A nanobody against Streptomyces futalosine hydrolase

The target was futalosine hydrolase from Streptomyces, an enzyme of menaquinone biosynthesis. The site was a mostly helical stretch near its C-terminus, together with a little of an N-terminal strand.

Target sequence: MISAGIGGGFSGVVDVGGVVVADEIVAADLGAETADGFASVTDLGFGTVRHLPPPELVRAVADATGAVRGSVLTVSTVTGSAARASVLRKAHPRAAAEAMEGFGVAEAAVRLGVPVIEVRGVSNLVGPRERETWRIGDALGVLGDALGAMAPVIDRWRASL

Starting nanobody: QVQLVESGGGLVQAGDSLRLSCAASGRTDSIKLAGWFRQALGKEREFVAVISLGSGLSYYTDSVKGRFTISRDNAKNTVYLQMNSLKPEDTAVYYCARDNSVNGDGVMLPSRWDYWGQGTQVTVSS

Every structure and effect on binding described here came from computation, with no experiment behind it. Numbering is sequential along each chain, not by an antibody scheme.

At the start, the nanobody's CDR2 laid Leu57 against target Leu143 and Leu147, and Tyr59 against target Ile6 and Ile136. CDR3 covered the target from Arg131 to Asp138, and framework Asp62 formed a salt bridge with target Arg131. Each mutant was built on the best design so far, the reference, and compared with it.

The first change, V107F, enlarged a CDR3 valine that rested on target Ile136. Relative to the reference, it made the nanobody a far poorer predicted binder. No reliable binding mode emerged, perhaps because the ring needed more room than the valine's niche offered.

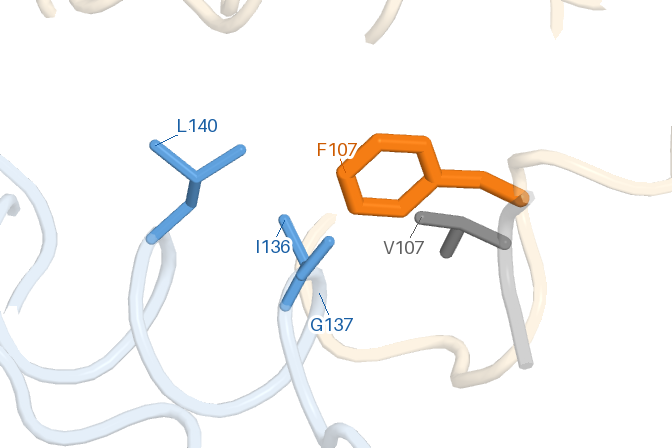
V107F near target Ile136, Gly137 and Leu140, with the old side chain gray, the new one orange and target residues blue. In every panel, a dashed line is a polar contact in that particular model; only those that persist from model to model count as bonds in the text.

Y59K replaced the CDR2 tyrosine that lay against target Ile6 and Ile136 and hydrogen-bonded to Arg131. The mutant showed far poorer computed binding and could not be placed with confidence. Lysine probably covered the isoleucines less well than a ring, while bringing positive charge near the arginine.

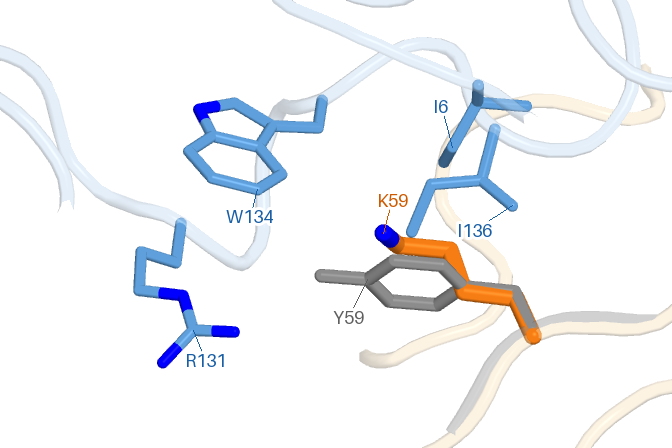
Y59K laid onto the earlier design's pose, with target Ile6, Arg131, Trp134 and Ile136.

G104Y put a side chain on a CDR3 glycine whose backbone hydrogen-bonded to target Asp138. Predicted recognition of the target was much poorer than in the reference. The complex was ill defined, and the loop may have needed glycine's small size or backbone freedom.

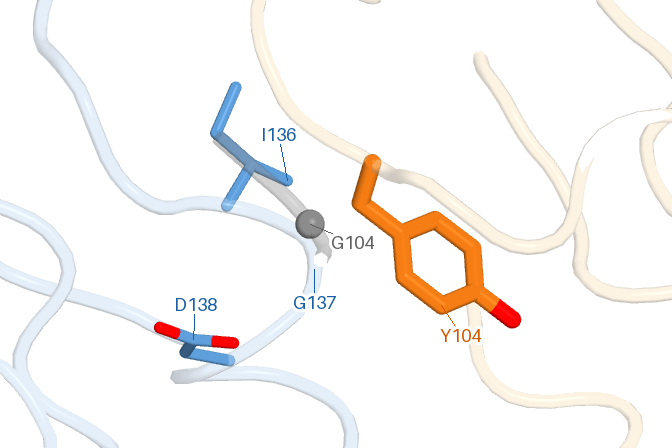
G104Y with target Ile136, Gly137 and Asp138.

S58R changed a CDR2 serine that only grazed target Leu140. It made the nanobody a much poorer binder in the model. There was no trustworthy pose to inspect, but a long side chain may not have fitted between the contacts made by the nanobody's Leu57 and Tyr59.

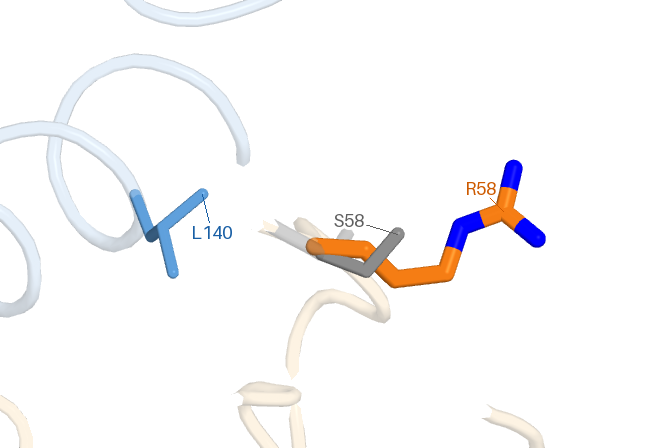
S58R laid onto the earlier design's pose, with target Leu140.

S58I gave the same serine, at the edge of target Leu140, a branched hydrophobic replacement. This mutant also showed far poorer predicted binding, with no settled orientation. Matching the leucine's chemistry was apparently not enough, and the starting design remained the reference.

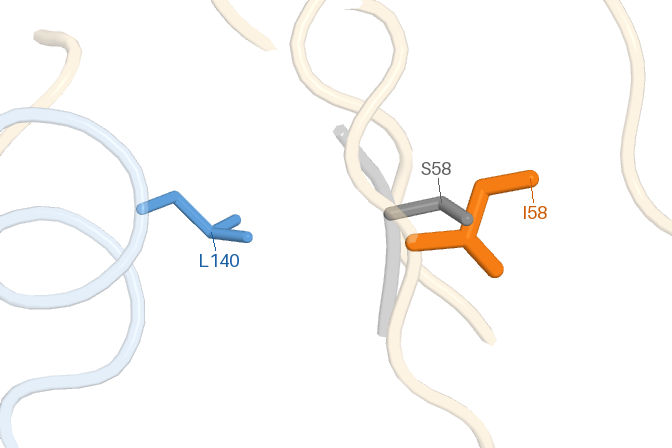
S58I with target Leu140.

D105P removed a CDR3 aspartate that leaned on target Arg135 and formed a salt bridge with it. Computed recognition was greatly improved, and the mutant became the reference. The proline lay against target Thr133 and Arg135, while the nanobody's Asn103 now met target Asp138 and its Gly106 made a main-chain hydrogen bond with the backbone of target Glu132. Proline probably held the loop in a shape worth more than the lost salt bridge.

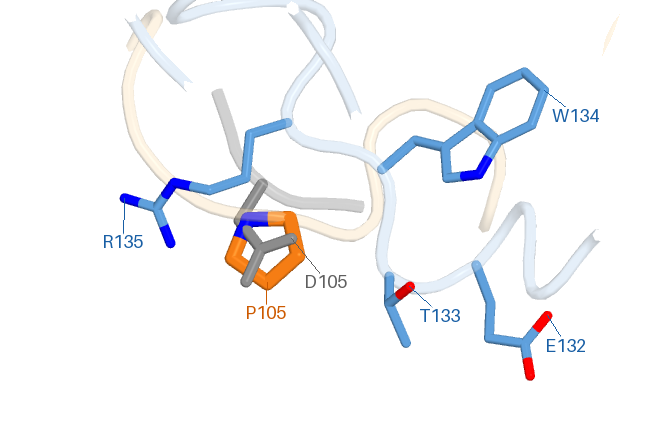
D105P with target Glu132, Thr133, Trp134 and Arg135.

G106Y altered the glycine that had just paired with the backbone of target Glu132. Relative to the new reference, it gave a far poorer predicted binder. No convincing complex formed, plausibly because such a close approach of two backbones left no space for a ring.

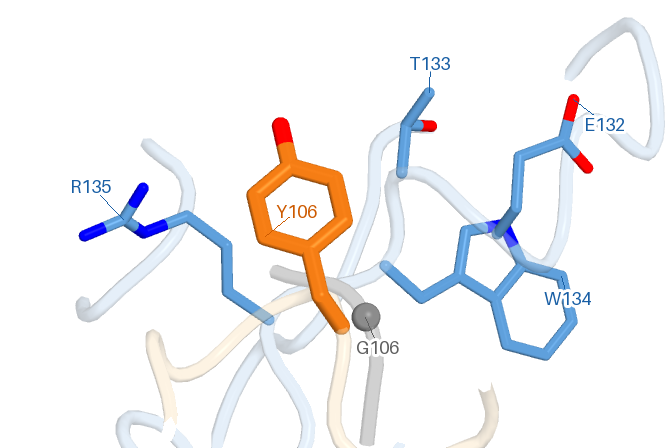
G106Y laid onto the earlier design's pose, with target Glu132 through Arg135.

M108I exchanged a CDR3 methionine, then touching target Arg131 and Ile136, for a shorter, branched residue. The mutant showed better modelled binding, and the change was kept alongside D105P. Isoleucine sat against target Arg131 and Glu132, although the nanobody's Asn103 lost contact with target Asp138, and its Pro105 with target Arg135. The contacts alone did not explain the gain, though a less flexible side chain may have cost less to order.

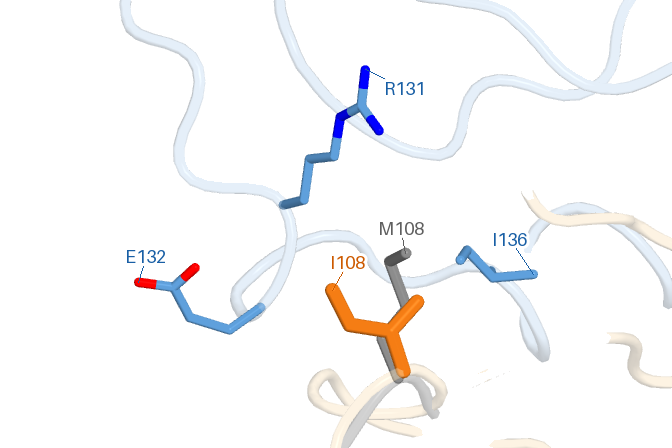
M108I with target Arg131, Glu132 and Ile136.

V107R put a long, charged residue in place of the valine on target Ile136. Predicted recognition was poorer than in the reference. Arginine still reached that isoleucine, the nanobody's Pro105 regained target Arg135, and its Gly106 added a backbone hydrogen bond with target Trp134. Those gains presumably did not repay the loss of a compact hydrophobic fit.

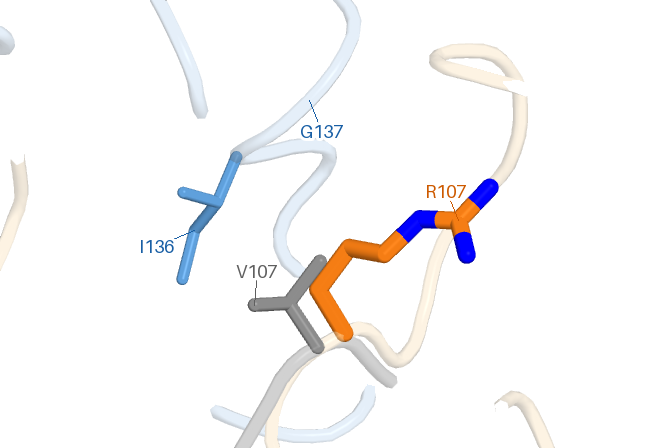
V107R with target Ile136 and Gly137.

V107F was then tried in the remodelled loop, where the valine still touched target Ile136. It again made the nanobody a far poorer computed binder, without a dependable pose. Taken with the arginine result, this suggested a position suited to a small nonpolar residue.

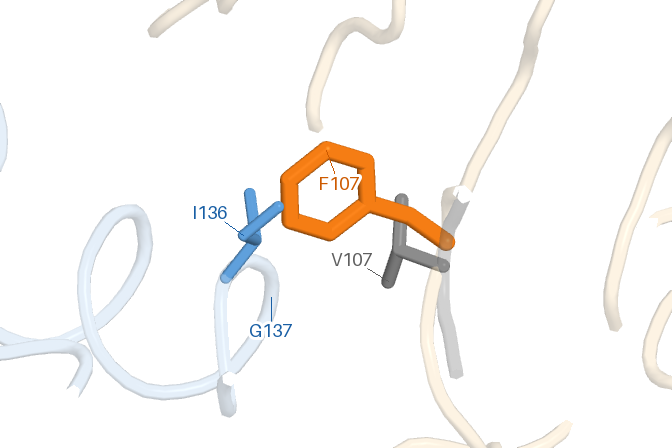
V107F laid onto the earlier design's pose, with target Ile136 and Gly137.

S58L returned to the CDR2 serine that brushed target Leu140. The mutant showed much poorer predicted binding, and its placement was uncertain. Arginine, isoleucine and leucine all exceed serine in size, so crowding seemed the simplest explanation, although the hydroxyl might also have supported the loop.

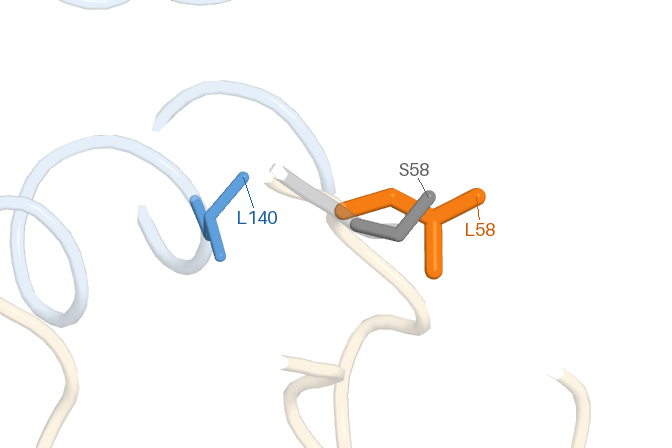
S58L laid onto the earlier design's pose, with target Leu140.

S55H changed another CDR2 serine, this one in glancing contact with target Leu140 and Gly144. Modelled recognition improved over the reference, and the change was carried forward. Histidine lay over target Gly141, Gly144 and Asp145, hydrogen-bonding to the Gly141 backbone and to Asp145, and the nanobody's Asn103 recovered its contact with target Asp138. The glycines probably left a shallow hollow on the helix where a flat, polar ring could settle.

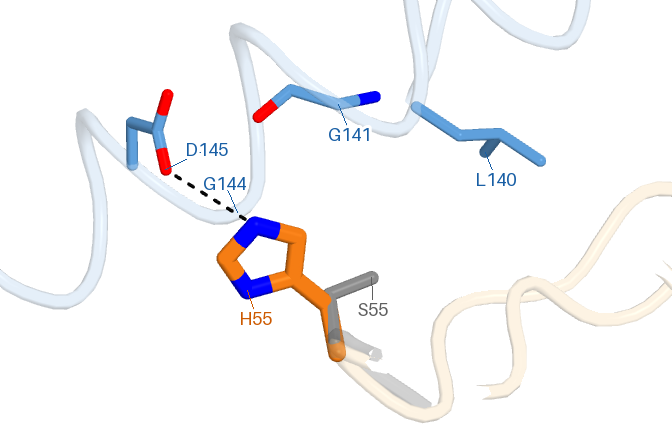
S55H with target Leu140, Gly141, Gly144 and Asp145.

D99L replaced an aspartate at the base of CDR3 that had no persistent contact with the target. It left the nanobody a roughly equivalent predicted binder and was not kept. Leucine found no lasting partner on the target either, and the accompanying loss of the nanobody's Asn103 contact with target Asp138 seemed to matter little.

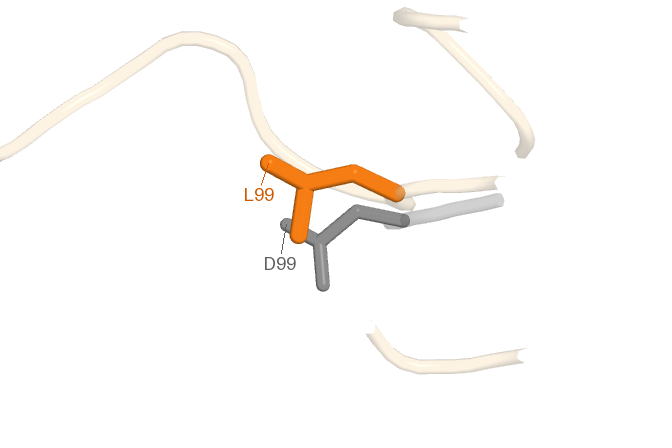
D99L, with no target residue close enough to be drawn.

P105V swapped the proline resting on target Thr133 for a hydrophobic residue of similar size. The mutant showed far poorer computed binding. Valine touched target Arg135 instead, and target Asp138 lost both its backbone hydrogen bond with the nanobody's Val102 and its contact with Asn103. This suggested that proline had helped through its backbone constraint, beyond simply removing a charge.

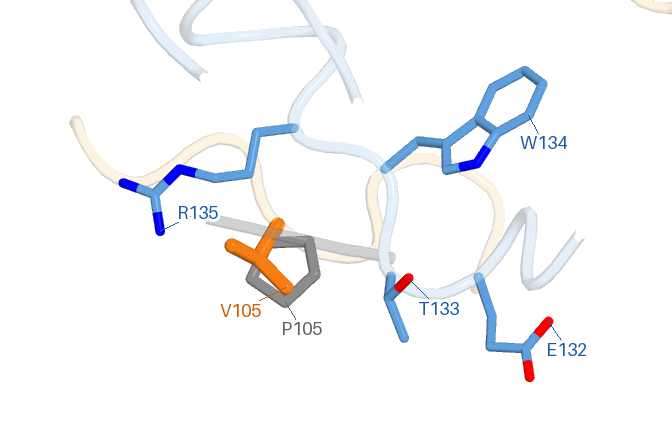
P105V with target Glu132, Thr133, Trp134 and Arg135.

G104Y was repeated on the current reference, where the glycine backbone still hydrogen-bonded to target Asp138. Predicted recognition was again far poorer. Tyrosine merely skimmed target Arg135 and Asp138 and the hydrogen bond was gone, as though the side chain had displaced the backbone.

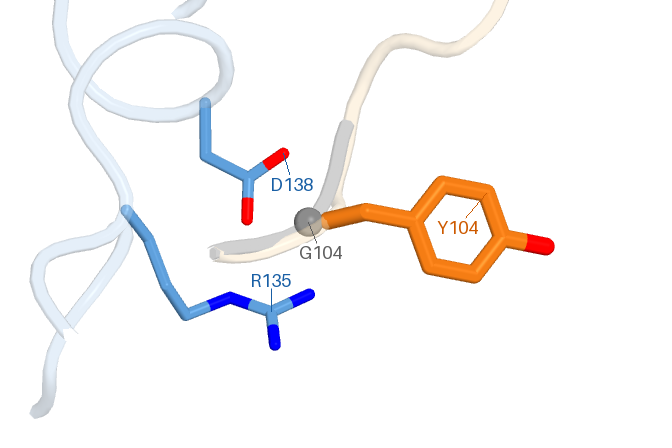
G104Y with target Arg135 and Asp138.

The best design was therefore D105P/M108I/S55H, which had a confidently modelled interface and was predicted to bind far better than the starting nanobody.

Final sequence: QVQLVESGGGLVQAGDSLRLSCAASGRTDSIKLAGWFRQALGKEREFVAVISLGHGLSYYTDSVKGRFTISRDNAKNTVYLQMNSLKPEDTAVYYCARDNSVNGPGVILPSRWDYWGQGTQVTVSS

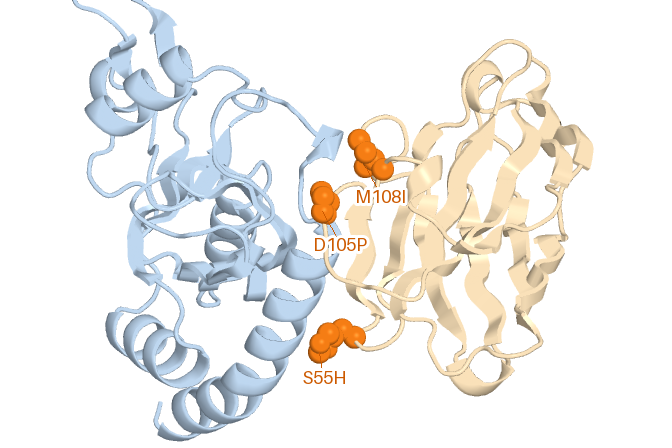
The whole final complex, with the target pale blue, the nanobody pale orange and the side chains from D105P/M108I/S55H as orange spheres.

For this target, the predictions favored a CDR3 whose backbone ran close to the surface, with Val102 and Gly104 hydrogen-bonding to target Asp138, Gly106 to target Glu132, and a proline at 105 between the glycines. They favored aliphatic residues just beyond: a compact Val107 on target Ile136, Ile108 on target Arg131 and Glu132, and the untested Leu109 on target Glu132. In CDR2, the preferred design covered the hydrophobic patch with Leu57, also untested, and an aromatic Tyr59, and offered a hydrogen-bonding ring, His55, to target Gly141, Gly144 and Asp145. The predictions disfavored larger residues at nanobody positions 58 and 107, tyrosine at 104 or 106, lysine at 59 and valine at 105.